Tuning a nanobody against NusB

The target is the transcription antitermination protein NusB from Deferribacter.

Target sequence: MKLKSIAREKAFKMLYQAEMTNFKPDRLIKQFWELDEEKNEKVKLLANKLFRLVIDKKGYADDIISKYLKEGWTFERLTETVKNTLRLGIAELFNTETPVYAILDEYTTLAKKYEDEKAASFVNGVLEKIRKDFNIERG

Starting nanobody, numbered sequentially rather than by an antibody scheme: QVQLQESGGGLVQPGGSLRLSCAASGTTISDSIMGWYRQAPGKERELVASITERGYTHYAESVEGRFTISRDNVKNTLYLQMNSLKPEDTAMYYCRDVSSDSWGQGTQVTVSS

Predicted starting complex, target first:
Amino acid sequence: MKLKSIAREKAFKMLYQAEMTNFKPDRLIKQFWELDEEKNEKVKLLANKLFRLVIDKKGYADDIISKYLKEGWTFERLTETVKNTLRLGIAELFNTETPVYAILDEYTTLAKKYEDEKAASFVNGVLEKIRKDFNIERG
Amino acid sequence: QVQLQESGGGLVQPGGSLRLSCAASGTTISDSIMGWYRQAPGKERELVASITERGYTHYAESVEGRFTISRDNVKNTLYLQMNSLKPEDTAMYYCRDVSSDSWGQGTQVTVSS
């Protein structure tokens, strides 16, 4: 769904800005849309919902991510692109009815777009292992 | 080797409460992602709640606000407090150490008038 893909990308950008500014969620959302050209209110609503979901569940997601890194890797060594695509993917895997294949495809695509193919492969592999280990099978 | 033993299931009326326990050995539950799953007759096993090493929790939408996952690290025991029980909560409930992919034997919860 094109609207959902746009919203996911907006939420991804919001998460990046949240890290850069340390703004509280309400302030960041307001400022983000004041500068963004998006006109579709459904896109804005969905993006805000995804962003708030990630913030609300950030501790859970980050702990999960840390457990699924290869030996020798640390959470702090991950790029913001990788962290935020994983956070969004986990948030959707656990808290939405979105088909698993769509979640993996969307966040793999974002990781490739904003970083590279190695980041995309990494995000896909971690999300797939989490999905499998938690028995999330919808789709 | 990890062993998980559930207890506390039973028959309860709608609106009632139960507390499930899962005694663990061969693992330190505070170092693992722990979860409660349930399986109703004819349905797939589903995640009900989980707790991470640092104590962050997740709940399925159908139980959020009614169920609480917790643990006692001294007793190495995982809990599920189930309040405001509904007939649709009837299922076999399983404790799981997600990190080691270990399952308990399950405990039956039946919510019926």

Nothing here is measured; all structures and binding effects are computed predictions.

Q: In the starting nanobody, our first reference, D31 hydrogen-bonds through its backbone to target K67, and E53 forms a salt bridge with that lysine. Is the D31L/E53P variant predicted to bind more strongly or more weakly?

A: Neither; it is about equivalent, so the reference stays. L31 keeps the backbone bond and P53 rests against K67, suggesting the salt bridge is dispensable.

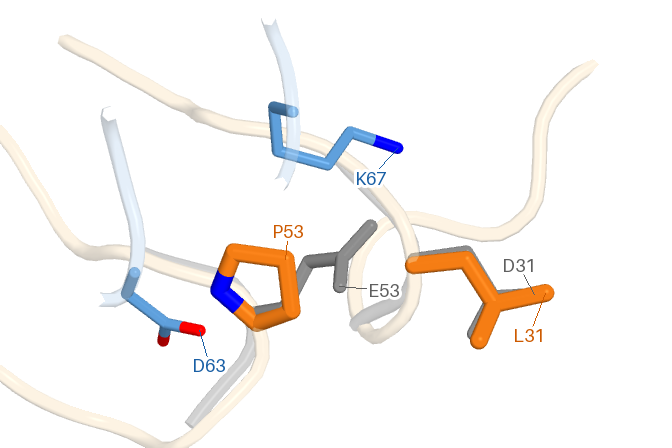
D31L and E53P near target D63 and K67, with old side chains gray, new ones orange and target residues blue. In every panel, a dashed line is a polar contact in that particular model; the description keeps to bonds found in a majority of the models.

Q: S32N changes a CDR1 residue with no steady target contact, while E53P again replaces the salt-bridging glutamate. For predicted binding, an upgrade or a downgrade?

A: An upgrade, and the new reference. N32 only grazes target K67, and P53 grazes D63 and K67, so the contacts leave the gain unexplained.

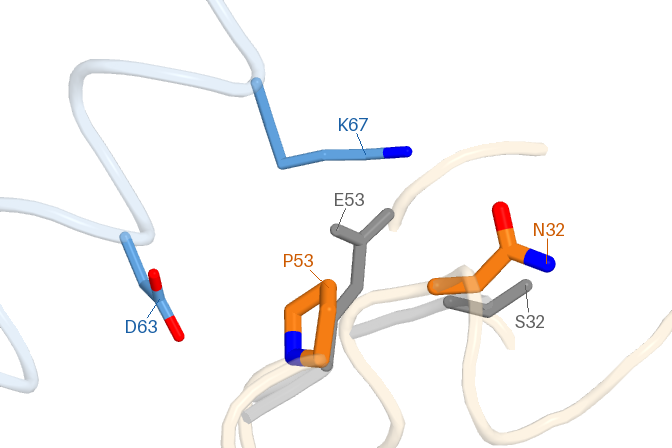
S32N and E53P near target D63 and K67.

Q: Binder N32 brushes target K67, and V98 in CDR3 lies against target F134. N32D/V98I: keep or toss, binding-wise?

A: Either; predicted binding hardly moves, and the reference stands. D32 has no steady contact, while I98 still meets F134, which apparently accommodates a slightly larger hydrophobic neighbor.

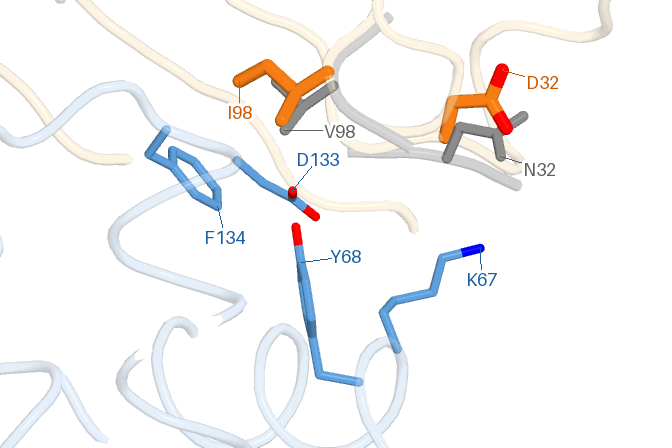
N32D and V98I near target K67, Y68, D133 and F134.

Q: In CDR1, I29 makes no lasting target contact and D31 bonds to target K67 through its backbone. Should we expect I29V/D31E to bind more strongly or more weakly?

A: More strongly, by prediction, and both mutations carry forward. The contacts at these positions are unchanged and offer no explanation.

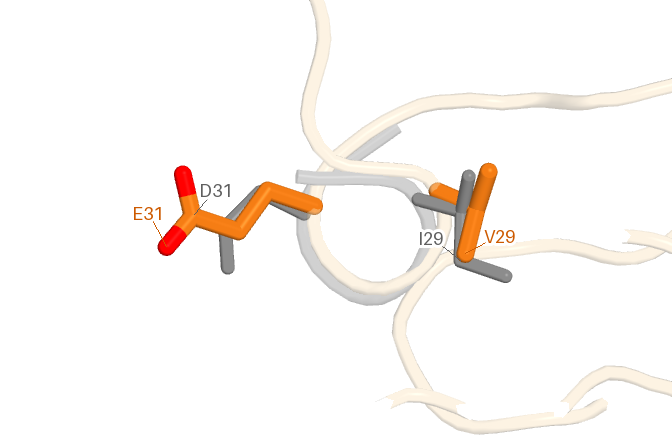
I29V and D31E, with no target residue close enough to draw.

Q: In CDR3, S99 skims target Y68 and D133, and D101 has no steady partner on NusB. Is S99R/D101G a predicted upgrade or downgrade?

A: An upgrade, and it becomes the reference. R99 lies along target K67 and Y68 and hydrogen-bonds to the K67 backbone; G101 makes no steady contact. Arginine's reach plausibly outweighs the repulsion from the lysine, though either mutation could contribute.

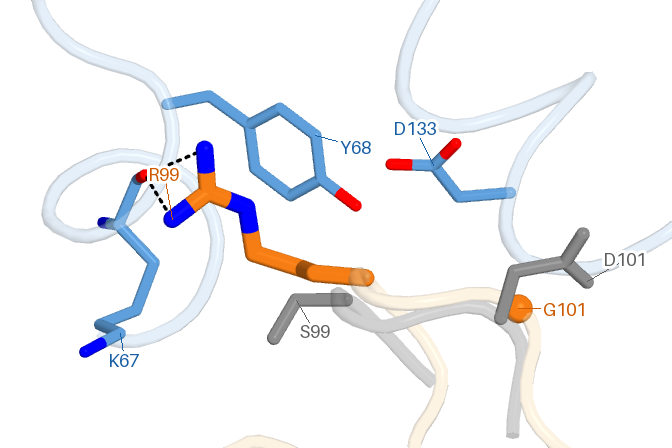
S99R and D101G with target K67, Y68 and D133.

Q: T52 in CDR2 nestles among target Y60, D63 and I64, hydrogen-bonding to D63, while binder R99 holds target K67 and Y68. T52E/R99A: keep or toss?

A: Toss; predicted binding worsens sharply. The nanobody cannot be placed reliably, so new contacts are unknown. Glutamate probably crowds and repels D63, and alanine lacks arginine's reach.

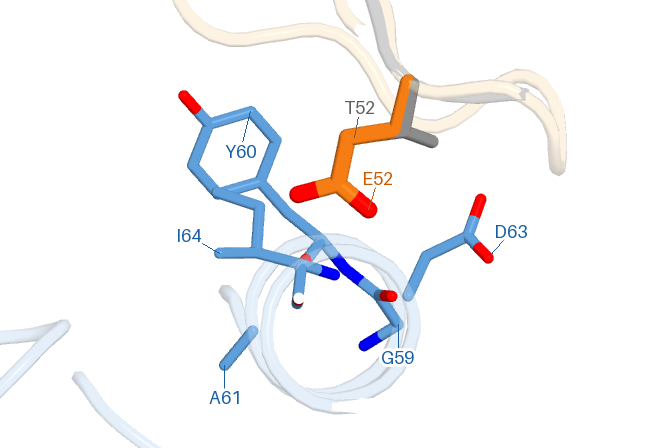
T52E laid onto the reference pose, near target Y60, D63 and I64.

Q: S50 in CDR2 hydrogen-bonds to target Y60, and V98 now sits against target D133 and F134. Is S50V/V98K modelled as a stronger binder or a weaker one?

A: A much weaker one. V50 touches Y60 and F134 without the hydrogen bond, K98 scarcely reaches D133, and framework Y37 loses its bond to the F134 backbone. Both a lost hydroxyl and a charge beside phenylalanine may be costly.

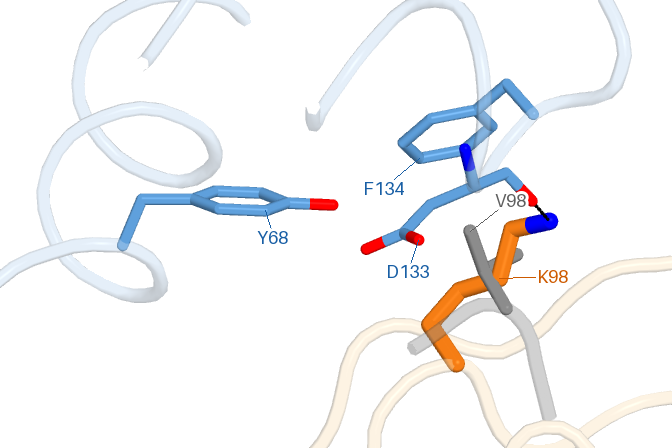
V98K near target Y68, D133 and F134.

Q: Binder P53 rests on target K67, which R99 also grips. For predicted binding, is P53L/R99S an upgrade or a downgrade?

A: A downgrade. L53 only brushes target D63 and K67, and S99 gives up the K67 backbone bond and the Y68 contact. This fits a useful role for arginine without isolating it.

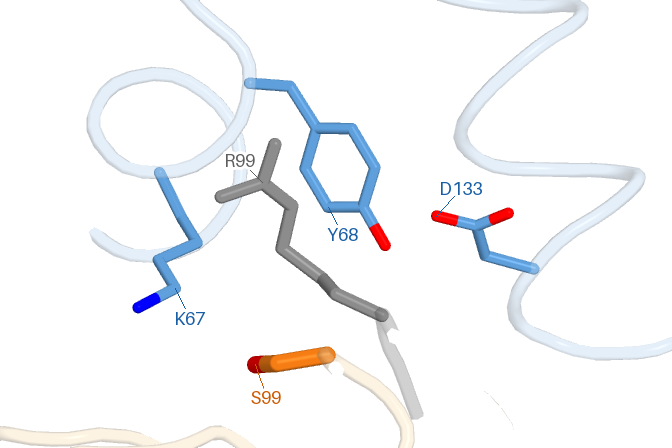
R99S near target K67, Y68 and D133.

Q: S50L replaces the serine bonded to target Y60, and V98Y replaces the valine against target D133 and F134. Keep or toss?

A: Toss; modelled binding is far worse. Both new residues touch F134, but the Y60 bond disappears and binder P53 and R99 lose their hold on target K67. The added bulk may push the surfaces apart.

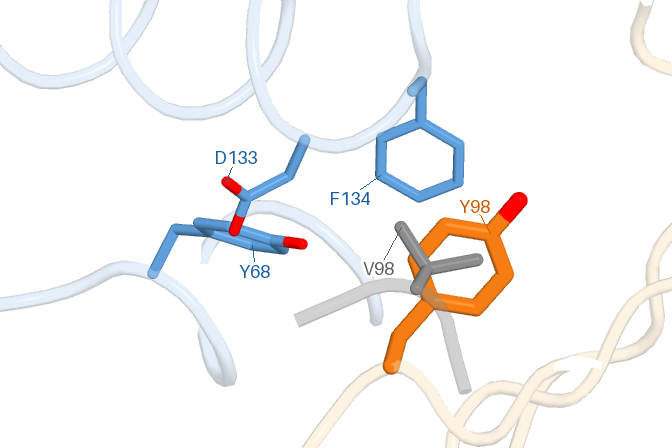
V98Y near target Y68, D133 and F134.

Q: Y56 in CDR2 covers target G59, Y60 and D63, while R99 puts a positive charge beside target K67. Is Y56I/R99D predicted to be a stronger binder or a weaker one?

A: Far weaker. D99 gains a salt bridge with K67 but loses arginine's packing and backbone bond. I56 misses G59, and binder R54 loses its backbone bond to D63. Pairing charges apparently cannot repay these losses.

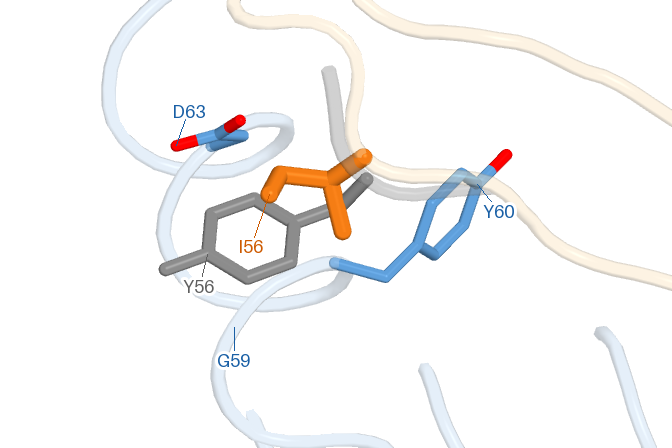
Y56I near target G59, Y60 and D63.

Q: Binder T52 hydrogen-bonds to target D63, and T57 lightly touches target Y60. Is T52E/T57F an expected upgrade or downgrade?

A: A large downgrade. F57 stays peripheral, while E52 sets its negative charge beside D63. Binder E31 and R54 lose their backbone bonds, and framework L47 leaves target F94. Both variants carrying T52E fare badly, consistent with charge repulsion.

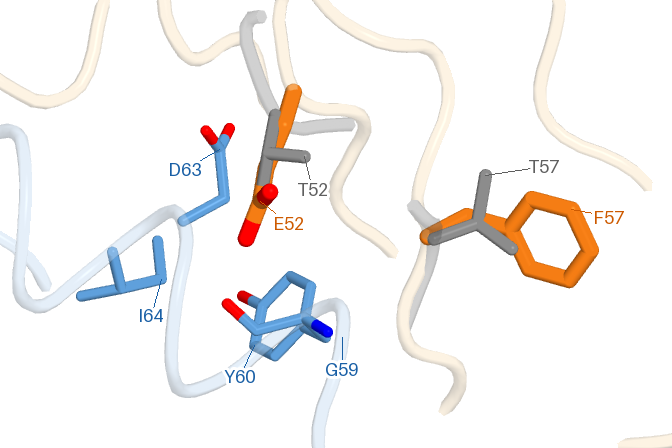
T52E and T57F near target G59, Y60, D63 and I64.

Q: Binder T52 fits against target Y60, D63 and I64, and R96 in CDR3 hydrogen-bonds to the backbone of target D133. T52R/R96N: keep or toss?

A: Toss; predicted binding falls steeply, and no trustworthy arrangement emerges. Arginine may be too large for position 52 despite complementing D63, and asparagine may be too short to reach D133.

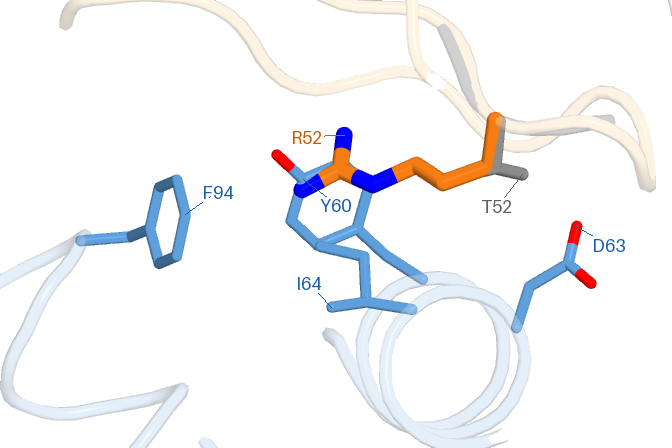
T52R laid onto the reference pose, near target Y60, D63, I64 and F94.

Q: Y56I removes the ring over target G59, Y60 and D63, and R96E reverses the charge bonded to target D133. Is predicted binding stronger or weaker?

A: Much weaker. The nanobody docks differently, with I56 on target D116 and E96 in a salt bridge with target K13. The shift suggests that the original interface has lost important support.

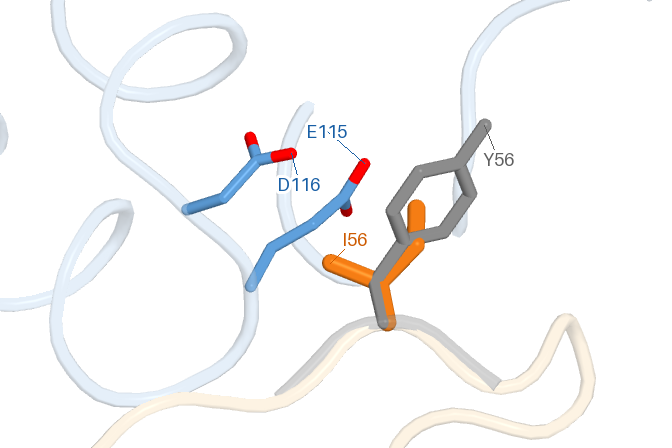
Y56I near target E115 and D116, with the old binder laid onto the new pose.

Q: In CDR2, R54 makes a salt bridge and a backbone bond with target D63, and H58 leans on target Y60 and F94. Is R54K/H58W a predicted upgrade or downgrade?

A: Neither; this sideways move is not carried forward. K54 keeps the backbone bond but loses the salt bridge. W58 retains both aromatic partners and hydrogen-bonds to target N95, while the backbone of binder T57 bonds to target K57. Gains and losses may cancel.

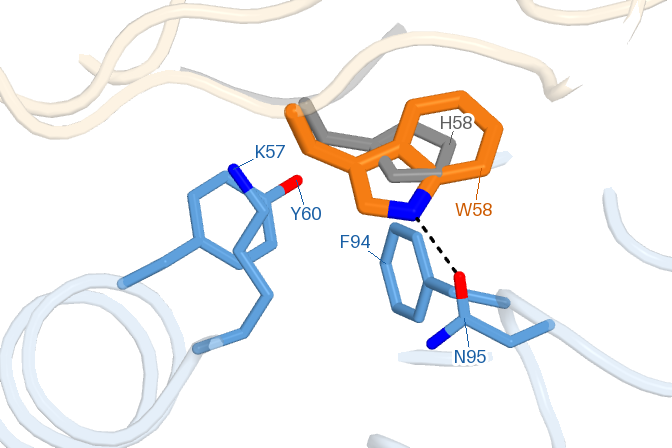
H58W near target K57, Y60, F94 and N95.

Q: Binder E31 bonds to target K67 through its backbone, and Y56 spans target G59, Y60 and D63. E31R/Y56W: keep or toss?

A: Either; computed binding is about the same, so the reference remains. The backbone bond survives the charge reversal, and W56 still covers G59 and Y60. Another aromatic ring seems an adequate substitute.

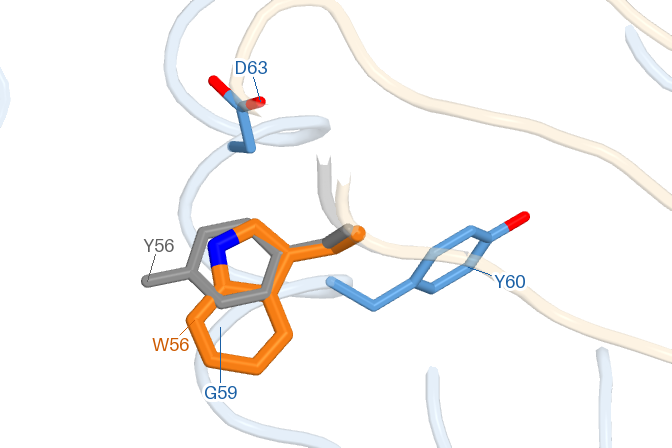
Y56W near target G59, Y60 and D63.

Q: E31W/Y56Q changes the same pair, one bonded to target K67 and the other over target G59, Y60 and D63. Is it modelled as a stronger binder or a weaker one?

A: A weaker one. Both positions keep their partners, but binder R54 loses its backbone bond to D63. A ring at 56 may steady CDR2 better than flexible glutamine does.

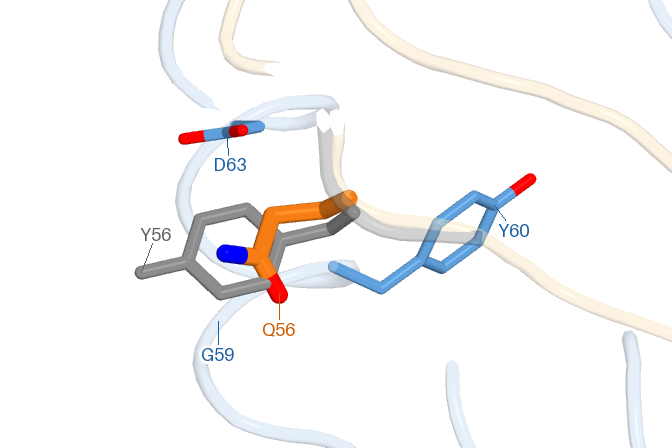
Y56Q near target G59, Y60 and D63.

Q: Binder S50 hydrogen-bonds to target Y60, and P53 lies against target K67. For predicted binding, is S50V/P53R an upgrade or a downgrade?

A: A severe downgrade, with no dependable model of the complex. Valine cannot make serine's hydrogen bond, and arginine may repel K67, but their effects cannot be separated.

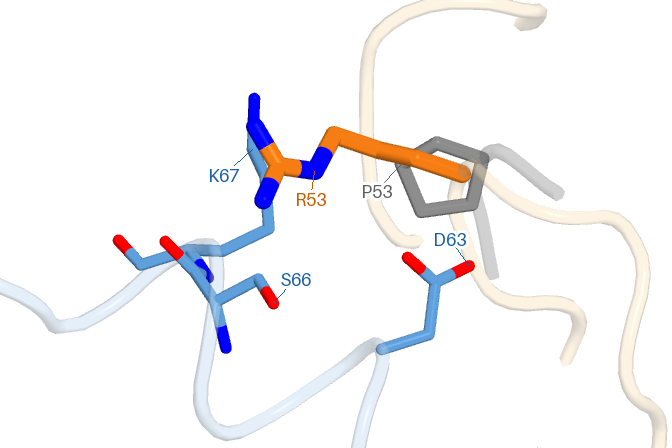
P53R laid onto the reference pose, near target D63, S66 and K67.

The best design carries I29V, D31E, S32N, E53P, S99R and D101G. It is predicted to bind far better than the start, and its interface is confidently modelled.

Final sequence: QVQLQESGGGLVQPGGSLRLSCAASGTTVSENIMGWYRQAPGKERELVASITPRGYTHYAESVEGRFTISRDNVKNTLYLQMNSLKPEDTAMYYCRDVRSGSWGQGTQVTVSS

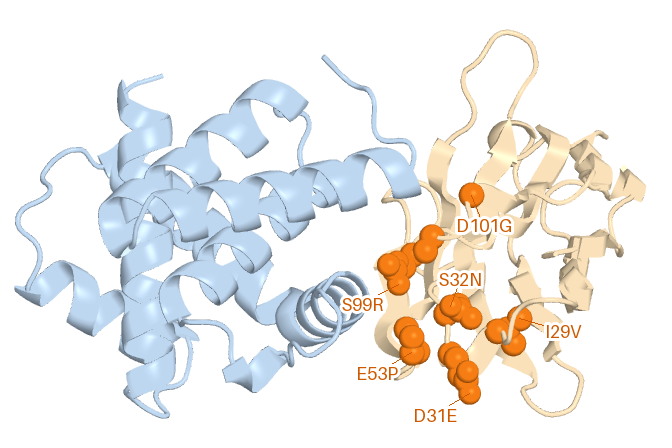
The final complex, with the target pale blue, the binder pale orange and side chains that differ from the start as orange spheres.

The predictions favor a CDR2 fitted closely to the target helix bearing Y60, D63 and I64. That means small hydroxyl-bearing residues at binder positions 50 and 52, a backbone bond from 54 to target D63, and aromatic rings at 56 and 58. Binder I33 and L47, never varied, add hydrophobic packing, while position 31 bonds through its backbone and accepts varied side chains.

Around target D133 and F134, they favor keeping the hydrogen bonds from binder Y37 and R96, with valine or isoleucine at 98. At 99 they favor arginine, which reaches target K67 and Y68.

Since mutations come in pairs, individual blame is an inference. Still, the predictions argue against bulk or charge at binder positions 52 and 98, hydrophobic replacements at 50, losing the ring at 56, and shortening the arginines at 96 and 99. On this surface, close fit and hydrogen bonds appear to matter more than extra salt bridges.